# Fitting a nanobody to an AlpA family transcriptional regulator

A surface that mixes charged and aromatic side chains poses a double problem. A binder has to cover the nonpolar patches, yet give a partner to each charged group that it takes out of water. This site on an AlpA family transcriptional regulator presented such a mixture, spread over strand, loop and helix.

Target sequence: MNDIDYDKLSSMVADKVSSQIAEKLIQKTTKLTLSRPEVEVRIGFAPGSSAAREVMKDPKFPKPDAFSENGRDRWYTKDIDDYMESKRHARAKLAISAA

Starting nanobody: EVQLVESGGGVVQPGGSLRLSCAASGFTFSEETMYWYRQAAGIERELIASIRSAEPIKYVKSVKGRFTISRDNSENTMYLQMNSLRAEDTGLYYCAKREYYGGSGDYGDWVYKDYWGQGTLVTVSS

The predicted pose of the binder on its target:
């Protein structure tokens, strides 16, 4: 899946290009909101996969925003990232408890 | 009970300014994304701006740069500062919140209800 490590990308670009231009380019590639296929990729699955659908059925999964594009739902990127971070913390807590 | 009360509308000339207010009650205002909609005669209600608890803020293209949405969570009030008003901004302005219930992400089948007040009329005329 397309799991972009923005810290690593920023560091690599700064090493090869003037840092100011590189930082502005990276900032421009971070979208405020995501379409459904973009959400599916962001959470680690191919667009349209049944696995992505199962994750998105979680009652705690972020709700879409009222601002739609052409009648299609969009999600705030931060909400998706926060949801994924909360899942990582829950998994880490379970691993610690089982040990 | 959710209550939203818009105020501050009036008649202004093109190029003028108005500041709308939305008094909210019946829910935890600081936790809710708030919206402004407008409706011109014969047209469906149009979502024009949103503000989450602190950020981000979004606008439709037709108002961006001219309208500023803000909120005061201690007063449970949202505002819309409208500058450089044009005739096409004439309409009934609503503040709104959306409540989701039921549904998953499947088929984009989120079930929701929008709450809004009775609106405040803005007329931009020469």
């Amino acid at each position: 899946m397309n799991d972009i490590d923005y810290d690593k990308l920023s560091s690599m670009v700064a090493d090869k290009v003037s840092s100011q231009i590189a930082e502005k380019l990276i900032q421009k590639t971070t979208k405020l909101t995501l379409s459904r296929p973009e959400v599916e990729v962001r959470i680690g699955f191919a667009p349209g996969s049944s696995a992505a659908r199962e994750v998105m059925k979680d009652p705690k999964f972020p709700k879409p925003d009222a601002f739609s594009e052409n009648g299609r739902d969009r999600w705030y990127t931060k909400d998706i990232d926060d949801y994924m971070e909360s899942k990582r913390h829950a998994r880490a807590k379970l691993a610690i408890s089982a040990a | 009970e959710v209550q939203l009360v818009e105020s501050g509308g009036g008649v202004v000339q093109p190029g003028g300014s108005l500041r709308l207010s939305c008094a909210a009650s019946g829910f935890t205002f600081s936790e809710e994304t708030m919206y402004w909609y407008r409706q011109a005669a014969g047209i469906e209600r149009e979502l024009i701006a949103s503000i989450r608890s602190a950020e981000p803020i979004k606008y439709v293209k037709s108002v961006k740069g001219r309208f500023t949405i803000s909120r005061d969570n201690s007063e449970n009030t949202m505002y819309l500062q409208m500058n450089s008003l044009r005739a096409e901004d004439t309409g009934l302005y609503y503040c709104a919140k959306r409540e989701y219930y039921g549904g998953s992400g499947d088929y984009g089948d989120w079930v929701y209800k929008d709450y809004w007040g009775q609106g405040t009329l803005v007329t931009v005329s020469s």

Every structure described here, and every gain, loss or tie, was computed rather than measured. Residues are numbered sequentially along each chain, not by an antibody scheme. Each step applied one or more swaps to the baseline, the best nanobody so far, and only improvements were carried forward.

## CDR2 and CDR3 around the target's strand

In the starting model, binder Leu47, Ser50, Lys58 and Val60 gathered around Phe67, on a strand of the target. CDR2 also reached target Tyr76 and Asp79, while Tyr100 and Trp110 of CDR3 lay against the target loop at Lys63 and Pro64.

When it came to the first step, p.Ser50Tyr + p.Arg52Ser, predicted binding got worse. In CDR2, Ser50 had rested against target Phe67, while Arg52 had leaned on target Tyr76 and formed a salt bridge with Asp79. The variant could not be placed reliably. Crowding by the tyrosine and loss of the charge pair were both plausible causes.

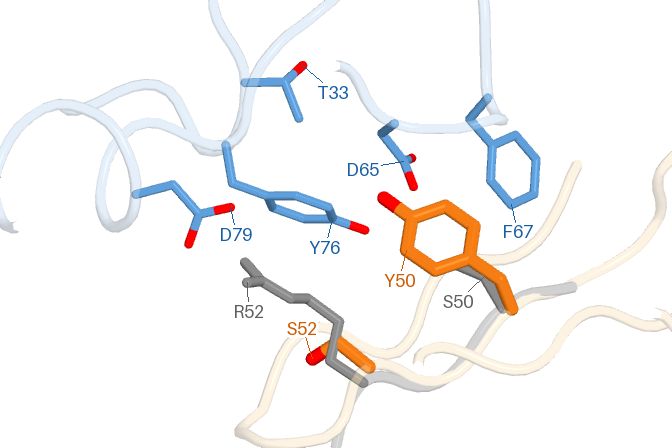
The p.Ser50Tyr + p.Arg52Ser variant laid onto the earlier pose, with old side chains gray, new ones orange, and target residues including Phe67, Tyr76 and Asp79 blue. The close-ups each come from a single predicted structure, whose polar contacts are dashed; some don't hold up in repeat predictions, and the text doesn't count them.

Against the baseline, p.Arg52Asn lost on predicted affinity. No dependable pose emerged, but asparagine is neutral and much shorter than arginine, so it probably could not replace the bridge to target Asp79 or the packing on Tyr76.

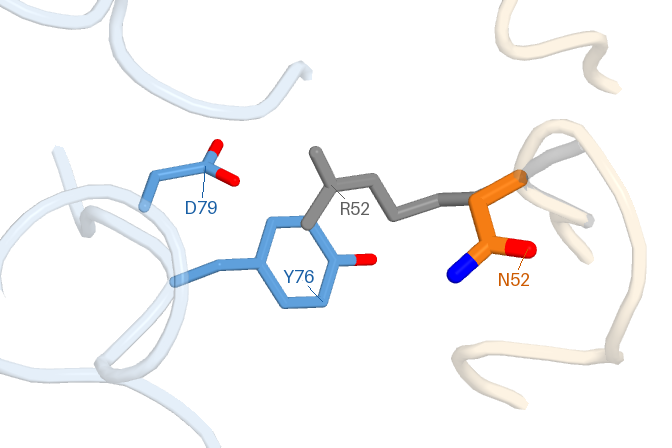
The p.Arg52Asn variant laid onto the earlier pose, beside target Tyr76 and Asp79.

The p.Arg98Ser + p.Gly105Asp variant was expected to bind less tightly than the baseline. Within CDR3, Arg98 had touched target Ala66, whereas Gly105 had no lasting partner. With the new geometry uncertain, this step could not separate the two swaps.

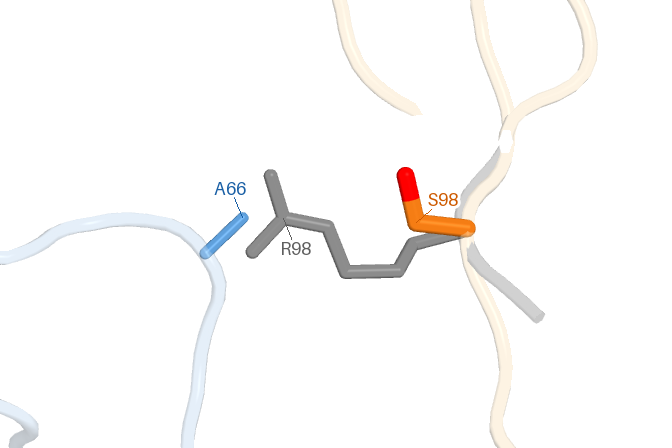
The p.Arg98Ser swap near target Ala66, with the double variant laid onto the earlier pose.

Next, p.Arg98Ser was evaluated alone, and the result was a looser predicted binder than the baseline. This swap was therefore enough to do harm. Its pose was unresolved, but serine presumably lacked the reach to meet target Ala66, and it also removed a positive charge.

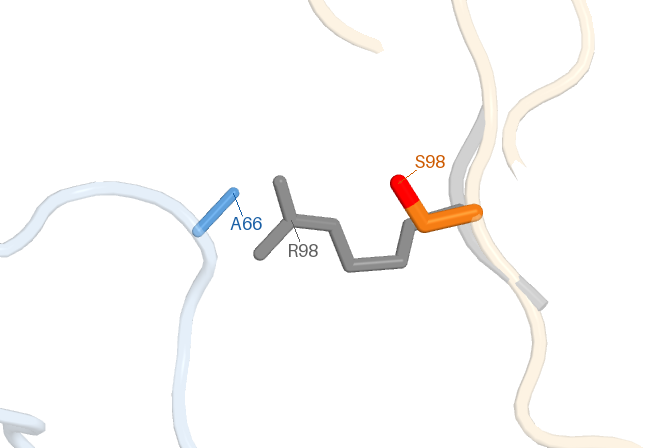
The p.Arg98Ser variant laid onto the earlier pose, near target Ala66.

For p.Arg52Glu + p.Pro56Trp, computed binding was down. Binder Pro56 had nestled against target Leu32 and Tyr76, and neither new side chain could be located with confidence. Glutamate may have been repelled by target Asp79, which left the tryptophan's own effect unknown.

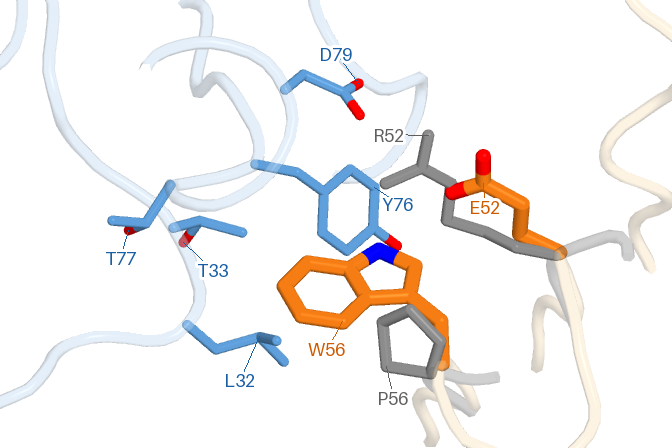
The p.Arg52Glu + p.Pro56Trp variant laid onto the earlier pose, near target Leu32, Tyr76 and Asp79.

## The far end of CDR2

With p.Lys58Gln + p.Asp106Tyr in place, the binder was predicted to outperform the baseline, and both swaps were kept. Binder position 58 still met target Leu32 and Phe67, but traded a salt bridge with Asp65 for a hydrogen bond to Tyr76. In CDR3, Asp106 had grazed target Arg36, Arg53 and Lys57, and the tyrosine grazed only Arg53. A neutral amide may be easier than lysine to bury among nonpolar neighbors, although neither swap could be credited alone.

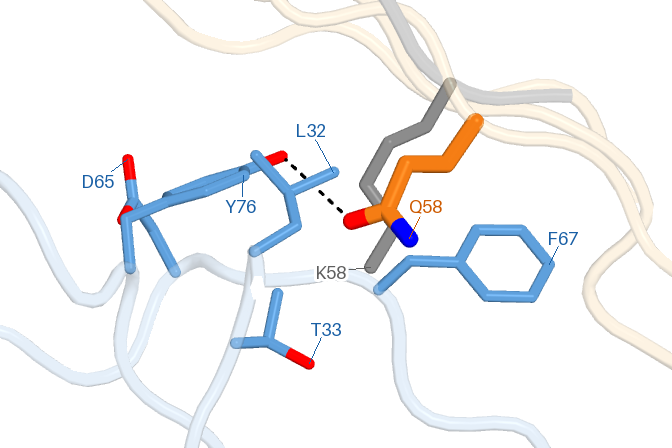
The p.Lys58Gln swap among target Leu32, Asp65, Phe67 and Tyr76.

As for p.Tyr59Trp, modelled binding got far worse. Binder Tyr59 had only brushed target Phe67, and the variant had no trustworthy pose, so the contacts did not explain so large a loss.

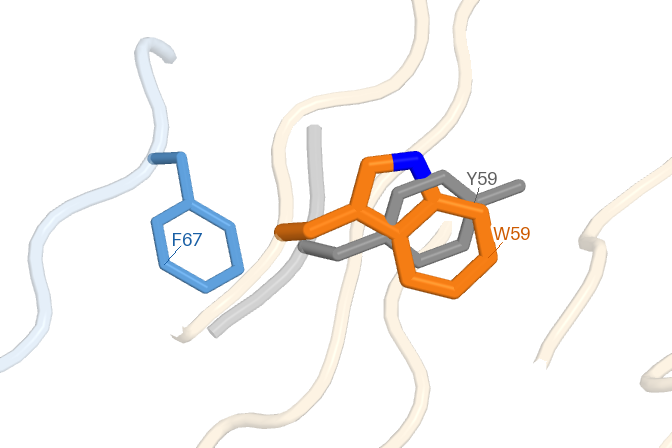
The p.Tyr59Trp variant laid onto the earlier pose, near target Phe67.

Set against the baseline, p.Pro56Gly lost on computed affinity. The swap removed the ring that had lain against target Leu32 and Tyr76. Placement was uncertain, but lost nonpolar surface and a more flexible backbone could each have contributed.

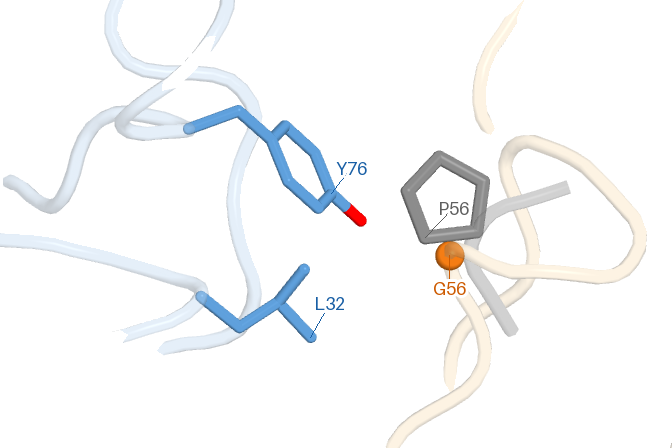
The p.Pro56Gly swap beside target Leu32 and Tyr76.

## Loops facing the target's helices

The p.Ser104Trp variant was expected to bind about as well as the baseline, and was not kept. In CDR3, serine had touched target Met56, and tryptophan reached Lys57 too. Elsewhere, binder Thr33 gained contact with target Asp65, while binder Val60 left target Phe67. These changes may have offset one another.

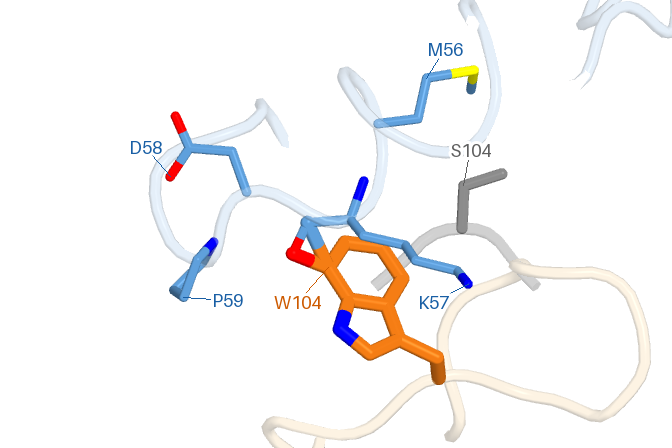
The p.Ser104Trp swap near target Met56 and Lys57, with the old binder laid onto the new pose.

When p.Arg52Glu was evaluated alone, it gave a far looser predicted binder. In this baseline, binder Arg52 bridged both target Asp65 and Asp79 and rested on Tyr76. The variant's pose was unsettled, but a carboxylate between two aspartates would probably turn attraction into repulsion. A need for a long, positive side chain fitted every swap at this position.

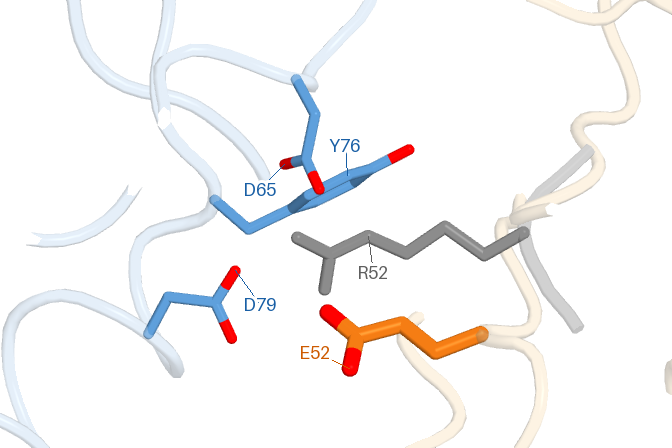
The p.Arg52Glu swap among target Asp65, Tyr76 and Asp79.

The prediction for p.Tyr59Asp + p.Gly108Pro was that binding went down. Binder Tyr59 had skimmed target Phe67, and the backbone of binder Gly108 had hydrogen-bonded to target Arg36. Proline might have distorted that backbone, but with no reliable pose, losing the tyrosine was an equally possible cause.

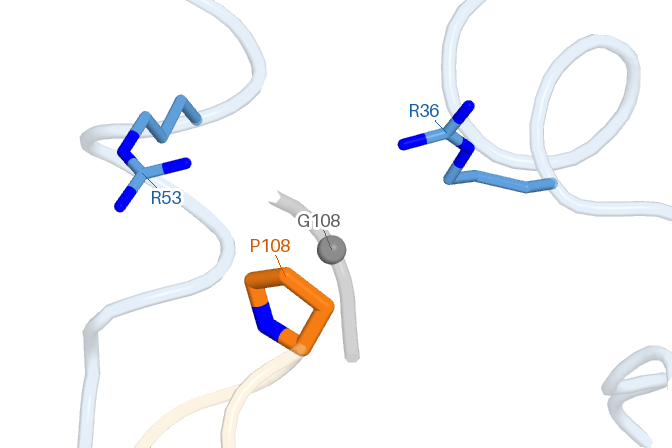
The p.Gly108Pro swap near target Arg36 and Arg53.

## The base of CDR3 and the central patch

With p.Asp114Val in place, the binder far outperformed the baseline in predicted binding, and the swap was carried forward. Neither side chain made a steady contact with the target, so direct contacts did not explain the gain. Elsewhere, binder Ser50 settled against target Phe67, and binder Gln58 against target Ala66 and Tyr76. Binder Pro56 and Gln58 left target Leu32, and binder Gly108 lost its bond to target Arg36. Removing a charge at the base of CDR3 may have altered how the nanobody sat.

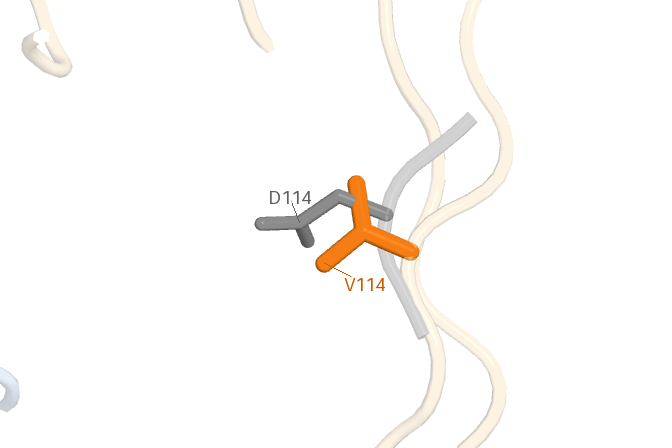
The p.Asp114Val swap, with no target residue close enough to be drawn.

When it came to p.Gln58His, predicted binding stayed about where it was, and glutamine remained. Histidine preserved the packing on target Phe67 and the hydrogen bond to its backbone, but gave up target Ala66 and Tyr76. Binder Tyr100 also stopped packing against target Pro64. The tie suggested that the hold on Phe67 mattered most at this position.

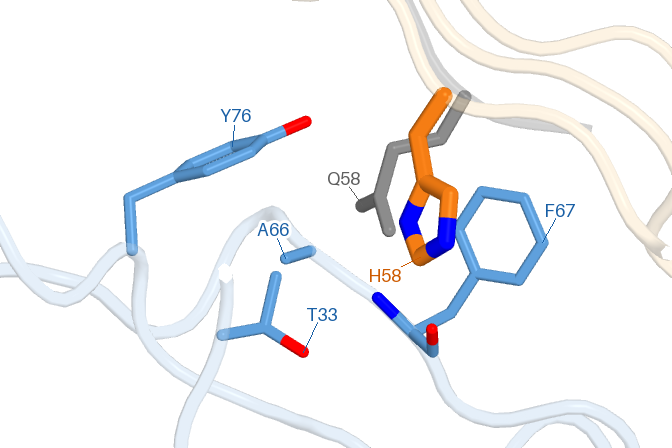
The p.Gln58His swap among target Ala66, Phe67 and Tyr76.

## CDR3 and CDR2 on the flanks of the site

Against the baseline, p.Gly108Val roughly tied on computed affinity and was set aside. Glancing contacts with target Arg36, Arg53, Met56 and Lys57 gave way to an equally light touch on Trp75, so little seemed to be gained or lost.

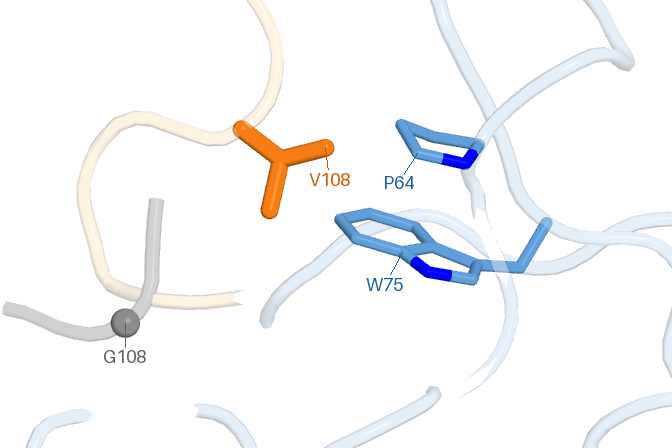
The p.Gly108Val swap near target Pro64 and Trp75, with the old binder laid onto the new pose.

The p.Tyr100Val + p.Gly108Ala variant was expected to bind far less tightly than the baseline. Binder Tyr100 had spanned target Lys63, Pro64 and Asp65 and hydrogen-bonded to the Pro64 backbone, whereas valine reached only Lys63. Binder Ala108 merely grazed target Arg36, and a new salt bridge from binder Lys64 to target Glu69 did not compensate. Since position 108 had tolerated valine, the missing tyrosine was the likelier cause, though it was not tested alone.

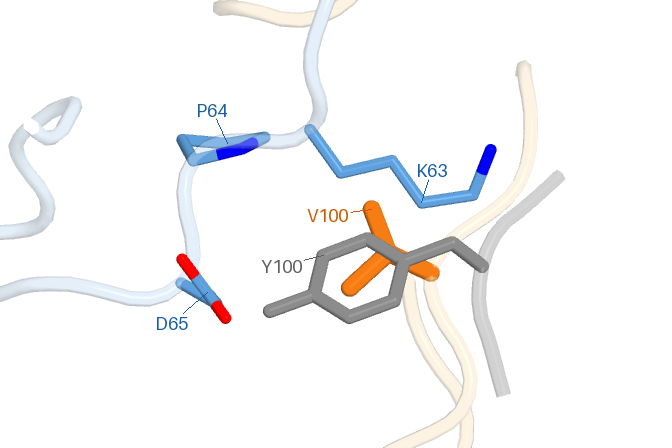
The p.Tyr100Val swap beside target Lys63, Pro64 and Asp65.

Evaluation of p.Pro56Phe gave a tighter predicted binder than the baseline, and the swap was kept. Proline had met only target Tyr76, while phenylalanine also lay against Lys78. Binder Arg52 lost its packing on target Tyr76, as did binder Tyr100 on target Pro64. The broader ring probably covered more nonpolar surface, consistent with the earlier loss on changing to glycine.

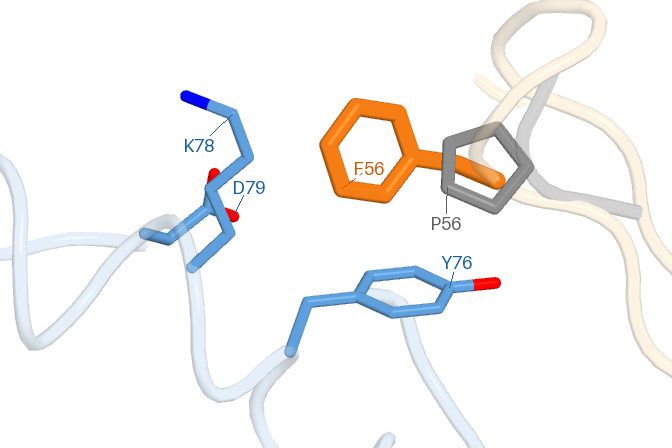
The p.Pro56Phe swap beside target Tyr76, Lys78 and Asp79.

## The interface as a whole

The best design carried p.Pro56Phe + p.Lys58Gln + p.Asp106Tyr + p.Asp114Val. It was predicted to bind far better than the starting nanobody, and its interface was modelled with confidence.

Final sequence: EVQLVESGGGVVQPGGSLRLSCAASGFTFSEETMYWYRQAAGIERELIASIRSAEFIQYVKSVKGRFTISRDNSENTMYLQMNSLRAEDTGLYYCAKREYYGGSGYYGDWVYKVYWGQGTLVTVSS

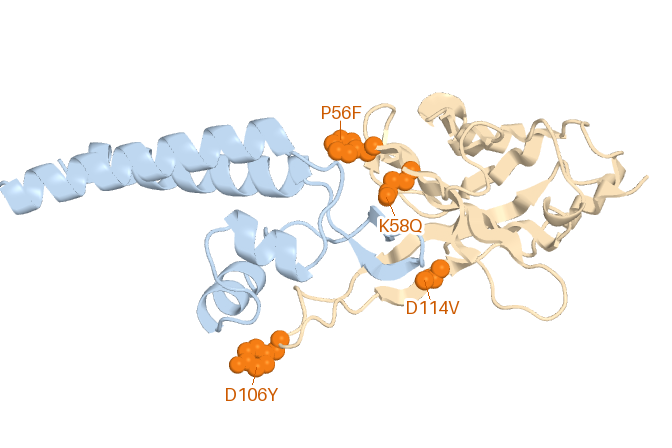
The whole final complex, with the target pale blue, the binder pale orange, and side chains that differ from the start as orange spheres.

In CDR2, the predictions favored arginine at binder position 52, paired with target Asp65 and Asp79, and an aromatic ring at 56, against target Tyr76 and Lys78. At 58, either glutamine or histidine could pack against target Phe67 and bond to its backbone. In CDR3, they favored keeping Arg98, which in the final model bridged target Asp73, and probably Tyr100. Both bonded to the backbone of target Pro64, on the loop also covered by binder Trp110. Away from the contact surface, valine was preferred to aspartate at 114.

The predictions argued against short replacements for either binder arginine, and especially against an acid at 52. They also disfavored glycine at 56 and tryptophan at 59, while extra bulk at 104 or 108 brought no clear benefit.